The target is a bacterial YybH family protein.

Target sequence: MTKRDDETAIRAVFETLSAAFRERDAVRIARQYAPDALIYDLAPPLGHVGMDTKSLEAWLATWQGPIEHTIRDLRISTDGDLALAHSLVHVGATTKQGERAEWWMRATAGLRRANGGWKIVHEHTSVPFHMDGSFRAATDLEP

Starting binder sequence: MTKEERERVLREAEEKRAGMSDEEFARYIKGFEEKPSLTEEESYIFFAAQVFFVENGLTKEELAEYVGEETAAEISKTAAIMLLAWPGFF

The predicted pose of the binder on its target:
């Protein structure tokens, strides 16, 4: 397996993830993650383990239409069976009452090759604070 | 929070919503927005309360009849933001 082949396979993981969000397919989303993946989300708690498809299905059901998950500036570094990926991600969705929420966030992922495929073993997403004294989450930034 | 604690918090939020008028509930949510910080339990209660607005079908316009347009817009937007940011809530 070459580094170019590995990068292509890893890009496919993220392309599948974005398509699965767009389709609101919980199983397909969860399949991109190792069952013991350590995940640092924007909201509490500080971290959690694994992608719970039941919880994810419940969350997906609260939205109408596709959930946007658009990856920009994806950079991938590989070393054997381990990879590091970082990007900017635009997420967006509309509630059943028509209220839209969306933002750009930073995303960092660790991946491991196992059983013939790459899986996310760690994912960290964040937004900056506004540095105007408010320290509010800066959900209004754009690349 | 443990799963059991989260389920208790959700059940309590459902009971609290059922016991309030739409106006009382909107004020209850507004009270959480005014706090400088929330505990983890309070964050779950606040989010659960906001989800009930979204899931129970009040439009922004209907909510505004009870709390005014500005407050209704803040509640509606905050609910959407929190929901998008918190897939693990469920």
């Amino acid at each position: 397996m070459t580094k170019r082949d590995d990068e292509t396979a890893i890009r496919a993981v993220f392309e599948t993830l974005s398509a699965a969000f767009r389709e609101r397919d919980a199983v397909r989303i969860a399949r991109q993650y190792a069952p013991d993946a350590l995940i640092y989300d924007l909201a509490p708690p500080l971290g959690h383990v694994g992608m719970d498809t039941k919880s994810l299905e419940a969350w997906l059901a609260t939205w109408q239409g596709p959930i946007e998950h658009t990856i920009r500036d994806l950079r991938i570094s590989t070393d054997g069976d381990l990879a590091l990926a970082h990007s900017l991600v635009h997420v967006g969705a509309t509630t059943k009452q028509g209220e839209r929420a969306e933002w750009w966030m930073r995303a960092t992922a660790g991946l491991r090759r196992a059983n013939g495929g790459w899986k996310i073993v760690h994912e960290h997403t964040s937004v900056p604070f506004h540095m105007d004294g408010s320290f509010r989450a800066a959900t209004d930034l754009e690349p | 929070m443990t799963k059991e604690e989260r389920e208790r918090v959700l059940r309590e939020a459902e009971e609290k919503r059922a016991g309030m008028s739409d106006e009382e509930f909107a004020r209850y949510i507004k009270g959480f927005e005014e706090k400088p910080s929330l505990t983890e339990e309070e964050s779950y209660i606040f989010f659960a309360a906001q989800v009930f607005f979204v899931e129970n079908g009040l439009t922004k316009e209907e909510l505004a009849e009870y709390v005014g347009e500005e407050t209704a817009a803040e509640i509606s937007k905050t609910a959407a933001i929190m929901l998008l940011a918190w897939p693990g809530f469920f």

All structures and binding outcomes described here are computer predictions, not measurements.

## Round 1: W86Y and F90T

With W86Y and F90T in the binder's C-terminal loop, computed binding goes down. In the starting design, which is the first reference, W86 rests against target A43 and hydrogen bonds to the backbone of P44, while F90 lies across target S55, A58, W59 and T62. The variant cannot be placed reliably. Both replacements shrink an aromatic side chain, so lost nonpolar surface is a plausible cause, though either could be responsible.

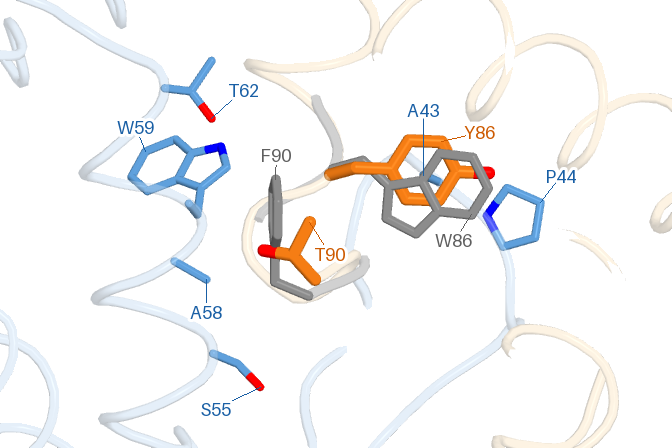
W86Y and F90T beside target A43, P44, S55, A58, W59 and T62, with old side chains in gray, new ones in orange and target residues in blue. The close-ups each come from a single predicted structure, whose polar contacts are dashed; the discussion ignores those that don't recur across predictions.

## Round 2: A80H and I81N

Placing A80H and I81N in helix 5 sends computed binding sharply down. The reference sets A80 against target E99 and I81 against target W103, whereas the variant has no dependable binding position. Histidine may crowd a space suited to alanine, and polar asparagine may be a poor partner for the tryptophan ring.

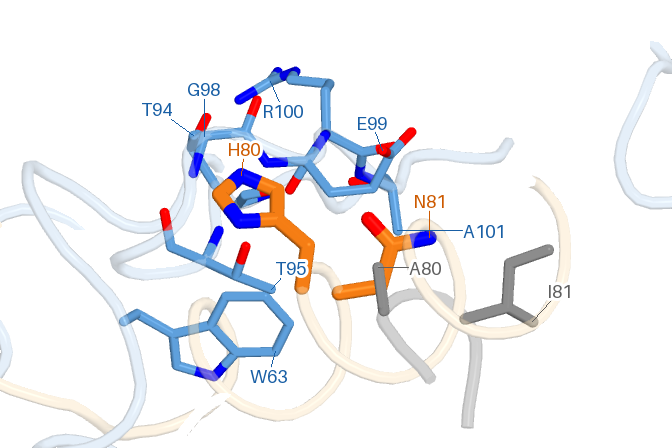
A80H and I81N, laid onto the earlier design's pose, near target W63, T95, E99, R100 and A101.

## Round 3: K60R

K60R, in helix 4, leaves computed binding about level. Lysine forms a salt bridge with target E99, and arginine forms it too. Either positive side chain seems to serve, and the reference keeps K60.

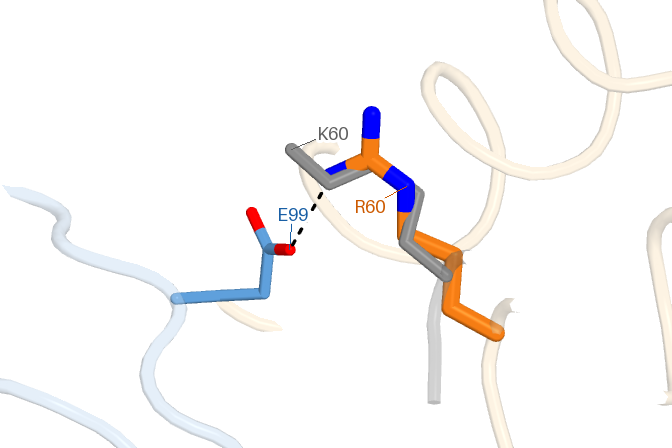
K60R with target E99.

## Round 4: I81L and A85R

Computed binding goes far down when helix 5 takes I81L and A85R. Both original residues touch target W103, and the model cannot settle on a placement for the variant. Leucine keeps the greasy character of isoleucine but changes its branching, while arginine brings a long, charged chain to a nonpolar contact. The charge is the more obvious suspect, but the pair does not separate the two.

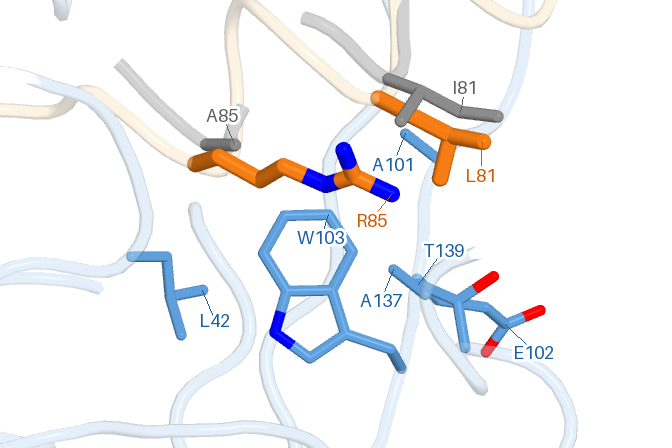
I81L and A85R near target L42, A101, E102 and W103.

## Round 5: K60R and L83F

Combining K60R with L83F in helix 5 makes little difference to computed binding. R60 again pairs with target E99. Like leucine, F83 makes a backbone hydrogen bond to target W59 and leans on W63, although it gives up contact with T62. Since K60R was neutral alone, the ring at 83 appears to be tolerated without adding anything. Neither replacement is kept.

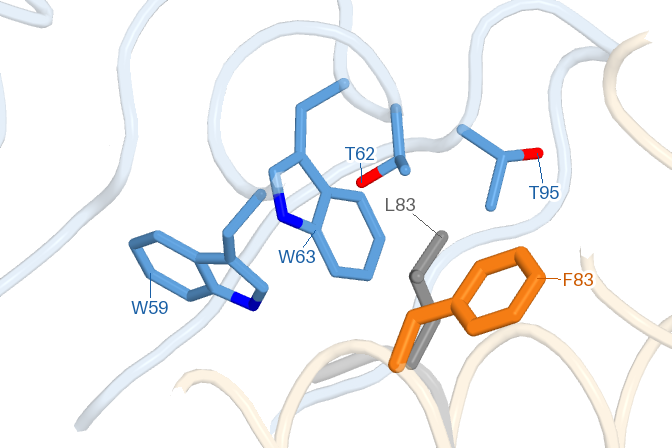
L83F among target W59, T62, W63 and T95.

## Round 6: A85I

After A85I, computed binding stays roughly where it was. Alanine touches only target W103, and isoleucine reaches L42 and A43 as well. Elsewhere, binder L58 gains a backbone hydrogen bond to target Q97. There is evidently room for a larger nonpolar residue at 85, but the added contacts bring no predicted benefit, so A85 stays.

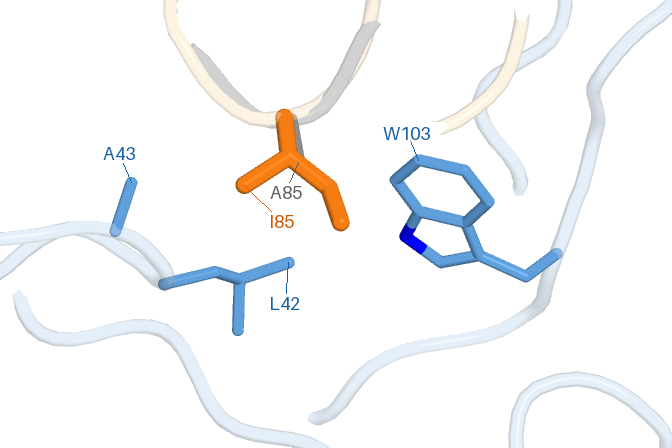
A85I with target L42, A43 and W103.

## Round 7: L84A and A85D

L84A together with A85D drives computed binding steeply down. In the reference, L84 nestles among target W63, V91, A101 and W103, with A85 beside it on W103. The variant's position is uncertain. Trimming the leucine probably leaves this hydrophobic patch unfilled, and aspartate adds a charge that would be costly to bury.

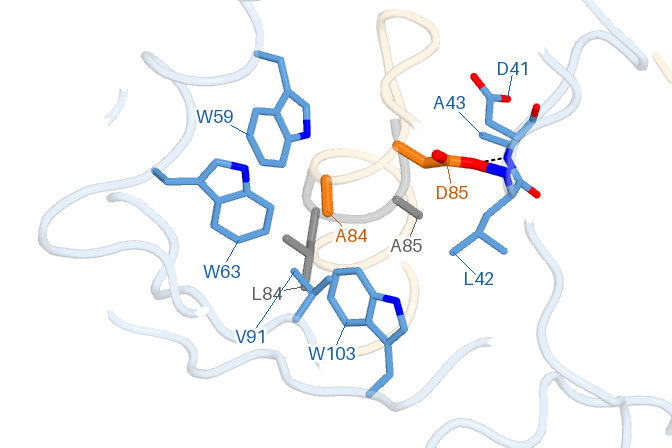
L84A and A85D near target L42, W59, W63, V91 and W103.

## Round 8: V54F

V54F, in helix 3, makes computed binding go up. Valine touches target T95 and makes a backbone hydrogen bond to Q97. Phenylalanine retains both interactions and also lies against Q97, while binder A85 picks up target L42. The broad ring probably covers this part of the target better than the short valine can. The variant becomes the reference.

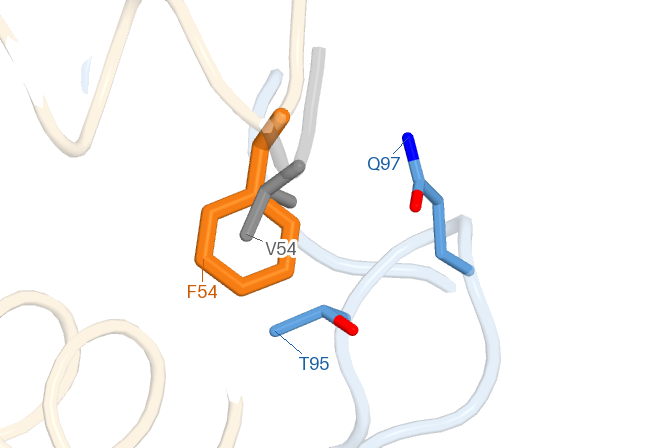
V54F with target T95 and Q97.

## Round 9: F47M and G88S

With F47M in helix 3 and G88S in the C-terminal loop, computed binding goes up. Neither residue at 47 has a lasting contact with the target. G88 has none either, but S88 meets target H48, and binder K77 now rests on target E99. Serine could add contact or restrain a flexible loop, while methionine could alter the binder's own packing. Their shares are unknown, and both enter the reference.

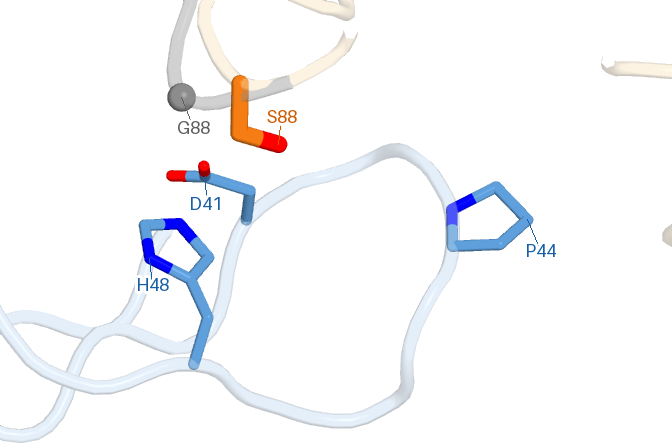
G88S near target D41, P44 and H48.

## Round 10: L84S

The single replacement L84S takes computed binding a long way down. Leucine fills the patch formed by target W63, V91, A101 and W103, and with serine no trustworthy complex emerges. This isolates a position that round 7 changed as part of a pair. Alanine and serine are both much shorter than leucine, which suggests that the patch needs nonpolar bulk.

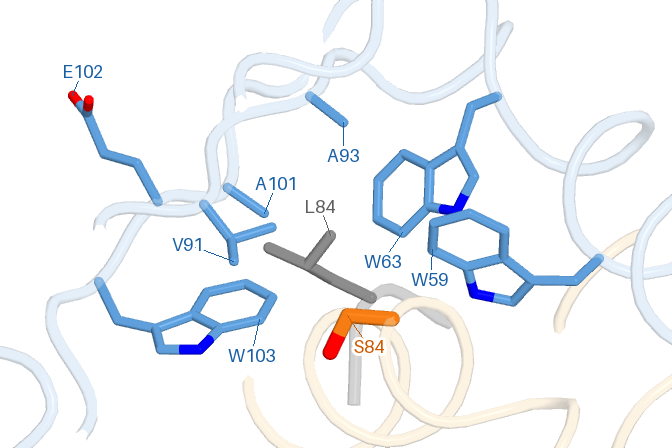
L84S among target W59, W63, V91, A101 and W103.

## Round 11: K16R and F52D

Computed binding goes up with K16R in helix 1 and F52D in helix 3. Neither position engages the target consistently, before or after. A backbone hydrogen bond to target Q97 appears at binder K60 and disappears at F54. These shifts do not explain the gain, which may arise indirectly through the binder's fold. Both replacements are carried forward.

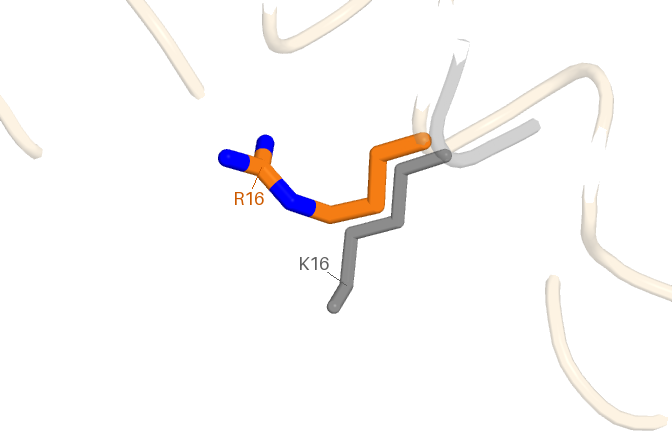
K16R, with no target residue close enough to be drawn.

## Round 12: L58A

L58A, in the loop after helix 3, has no clear effect on computed binding. L58 makes a backbone hydrogen bond to target Q97, which A58 only grazes. Binder K60 also loses its bond to Q97, while F54 regains one and leaves target T95. The bonds around Q97 seem able to trade places at little cost. The reference keeps L58.

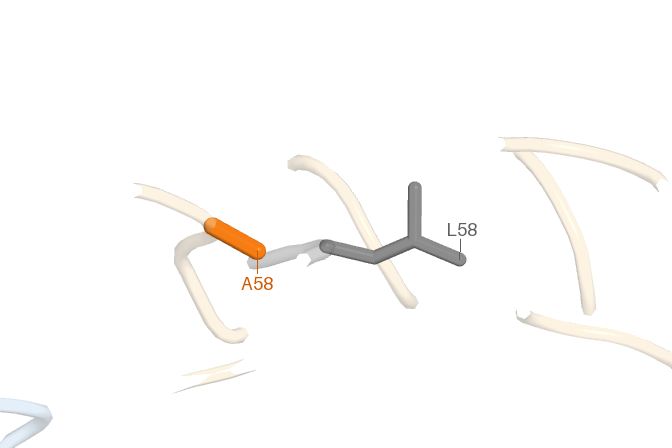
L58A, with no target residue near enough to appear.

## Round 13: A79Y

Introducing A79Y into helix 5 sends computed binding far up. Alanine has no persistent target contact, and tyrosine only brushes target T62 and Q97. Binder L84 adds target E102 to its neighbors, while F54 leaves T95 and both L58 and K60 lose their backbone bonds to Q97.

Such light contact does not account for so large a gain. The ring may fill space at the edge of the interface and adjust how the helix sits, but that is an inference. Y79 joins the reference.

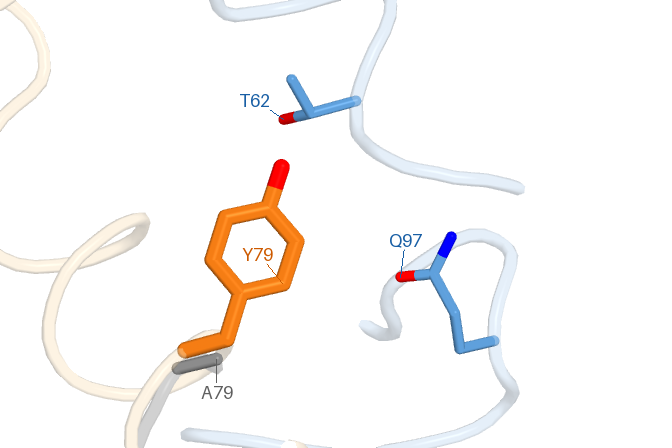
A79Y with target T62 and Q97.

## Round 14: E41R

Computed binding is essentially unchanged by E41R in helix 3. Neither glutamate nor arginine holds a contact with the target, which probably explains why reversing the charge matters so little. E41 is retained.

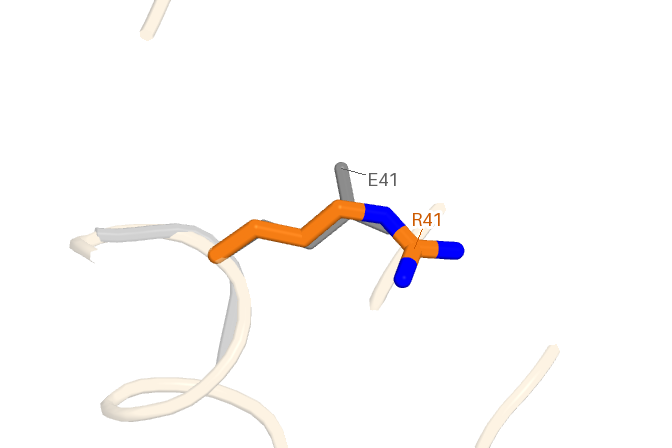
E41R, with no target residue within drawing range.

## Round 15: E40A and S76F

Pairing E40A in helix 3 with S76F in helix 5 brings computed binding sharply down. E40 touches target P44, and alanine loses that contact. S76 sits against target E99, while F76 touches both E99 and Q97. Binder Y79 gains T95, but binder E55 leaves T62 and L84 leaves E102. The bulky ring may push the binder out of its earlier fit, although the loss at 40 could matter as much. Neither replacement is kept.

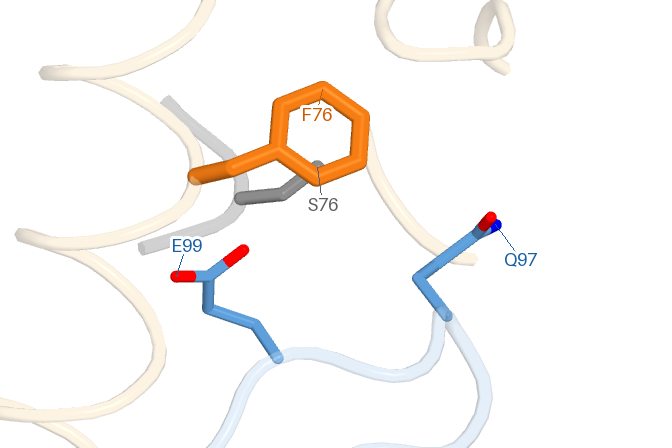
S76F with target Q97 and E99.

## Round 16: S76A and S88G

With S76A and S88G, computed binding holds about steady. Alanine stays against target E99 as serine did, and glycine gives up target H48. Binder K60 and K77 gain hydrogen bonds to the target backbone at Q97 and R100, respectively. Unless the effects cancel, neither the hydroxyl at 76 nor the H48 contact is essential, which cautions against crediting S88 alone for round 9. The reference keeps both serines.

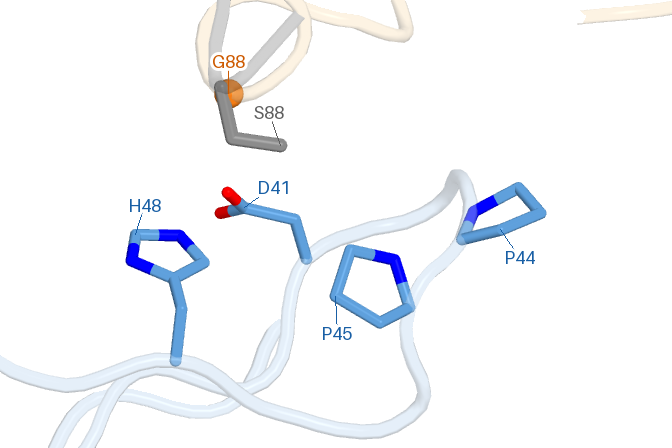
S88G near target D41, P44, P45 and H48.

## Round 17: F54L

F54L makes computed binding go down. Leucine preserves the backbone hydrogen bond to target Q97 but loses the ring's side-chain packing there, and binder L84 no longer reaches target E102. Phenylalanine has now outperformed both valine and leucine, suggesting that its broad, flat surface matters more than hydrophobicity alone. F54 stays.

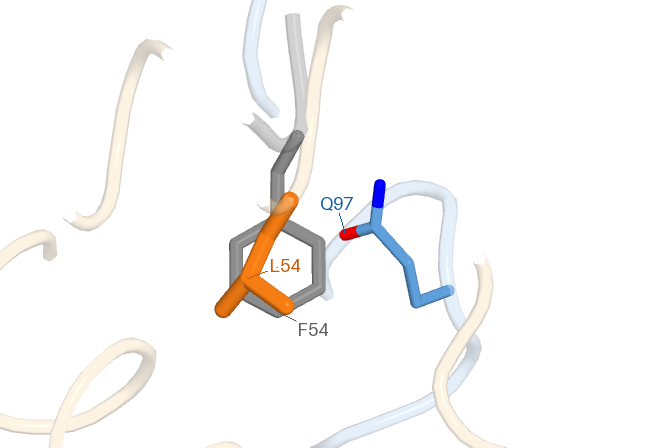
F54L with target Q97.

## Round 18: S88G and F90R

When S88G is combined with F90R, computed binding goes down. Glycine again loses target H48. R90 keeps the backbone hydrogen bond to target S55, but none of the packing that F90 has with S55, A58, W59 and T62. Binder Y79 gains T95, while binder E55 and L84 lose T62 and E102. Because S88G was tolerated in round 16, the missing ring is the likelier cause, in line with round 1. The reference is unchanged.

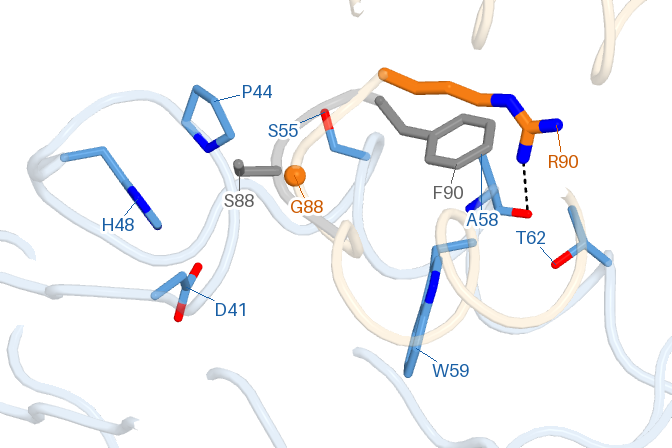
S88G and F90R near target P44, H48, S55, A58, W59 and T62.

## Round 19: F54S and L84V

Computed binding goes far down with F54S and L84V. The reference has F54 against target Q97 and L84 among target W63, V91, A101, E102 and W103, but the variant cannot be positioned with confidence. Both replacements remove bulk where smaller residues have already fared poorly. Either could contribute, so valine's own effect at 84 remains unknown.

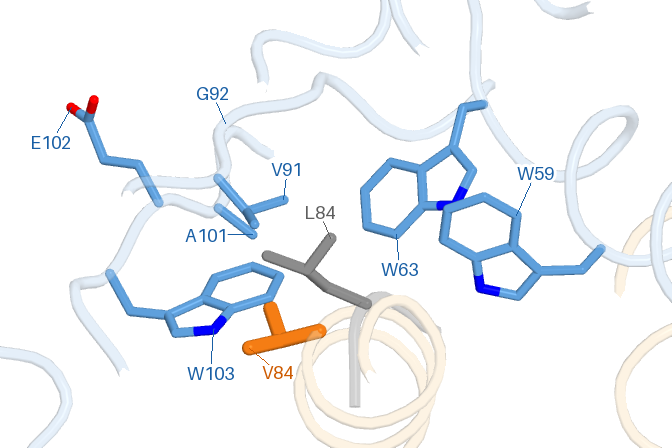
L84V among target W59, W63, V91, A101, E102 and W103.

## What the predictions favor

The best design is the reference from round 13, carrying K16R, F47M, F52D, V54F, A79Y and G88S. Its computed binding is far above that of the starting design, and its interface is modelled with confidence.

Final binder sequence: MTKEERERVLREAEERRAGMSDEEFARYIKGFEEKPSLTEEESYIFMAAQVDFFENGLTKEELAEYVGEETAAEISKTYAIMLLAWPSFF

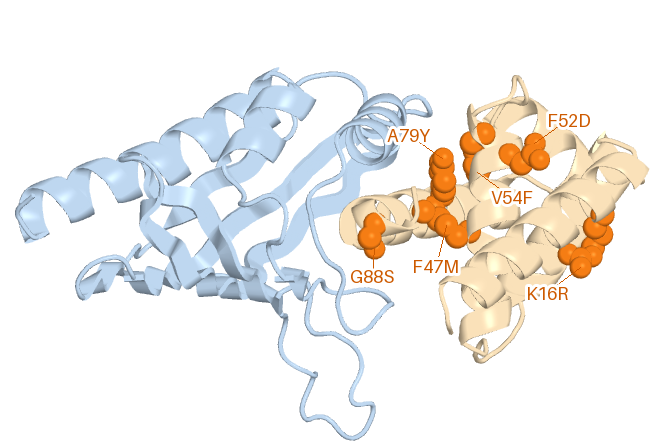
The whole final complex, with the target in pale blue, the binder in pale orange and side chains that differ from the start as orange spheres.

The predictions favor a nonpolar face on binder helix 5, centered on L84 in the patch around target W63, V91, A101 and W103. I81 and A85 cover W103, and position 83 accepts leucine or phenylalanine against W63. Position 85 tolerates isoleucine as well as alanine. In the following loop, aromatic W86 and F90 appear to suit target A43 and P44 and the helix bearing W59, respectively.

Around target Q97 and E99, the predictions favor phenylalanine at binder position 54, lysine or arginine at 60, and probably small residues at 76 and 80. Tyrosine at 79 is strongly favored, although its direct contacts do not show why.

The clearest thing to avoid is a small polar residue at 84, followed by losing the ring at 54. On the less certain evidence of paired replacements, the predictions also disfavor charge at 85, a polar residue at 81, bulk at 76 or 80, and giving up the ring at 90.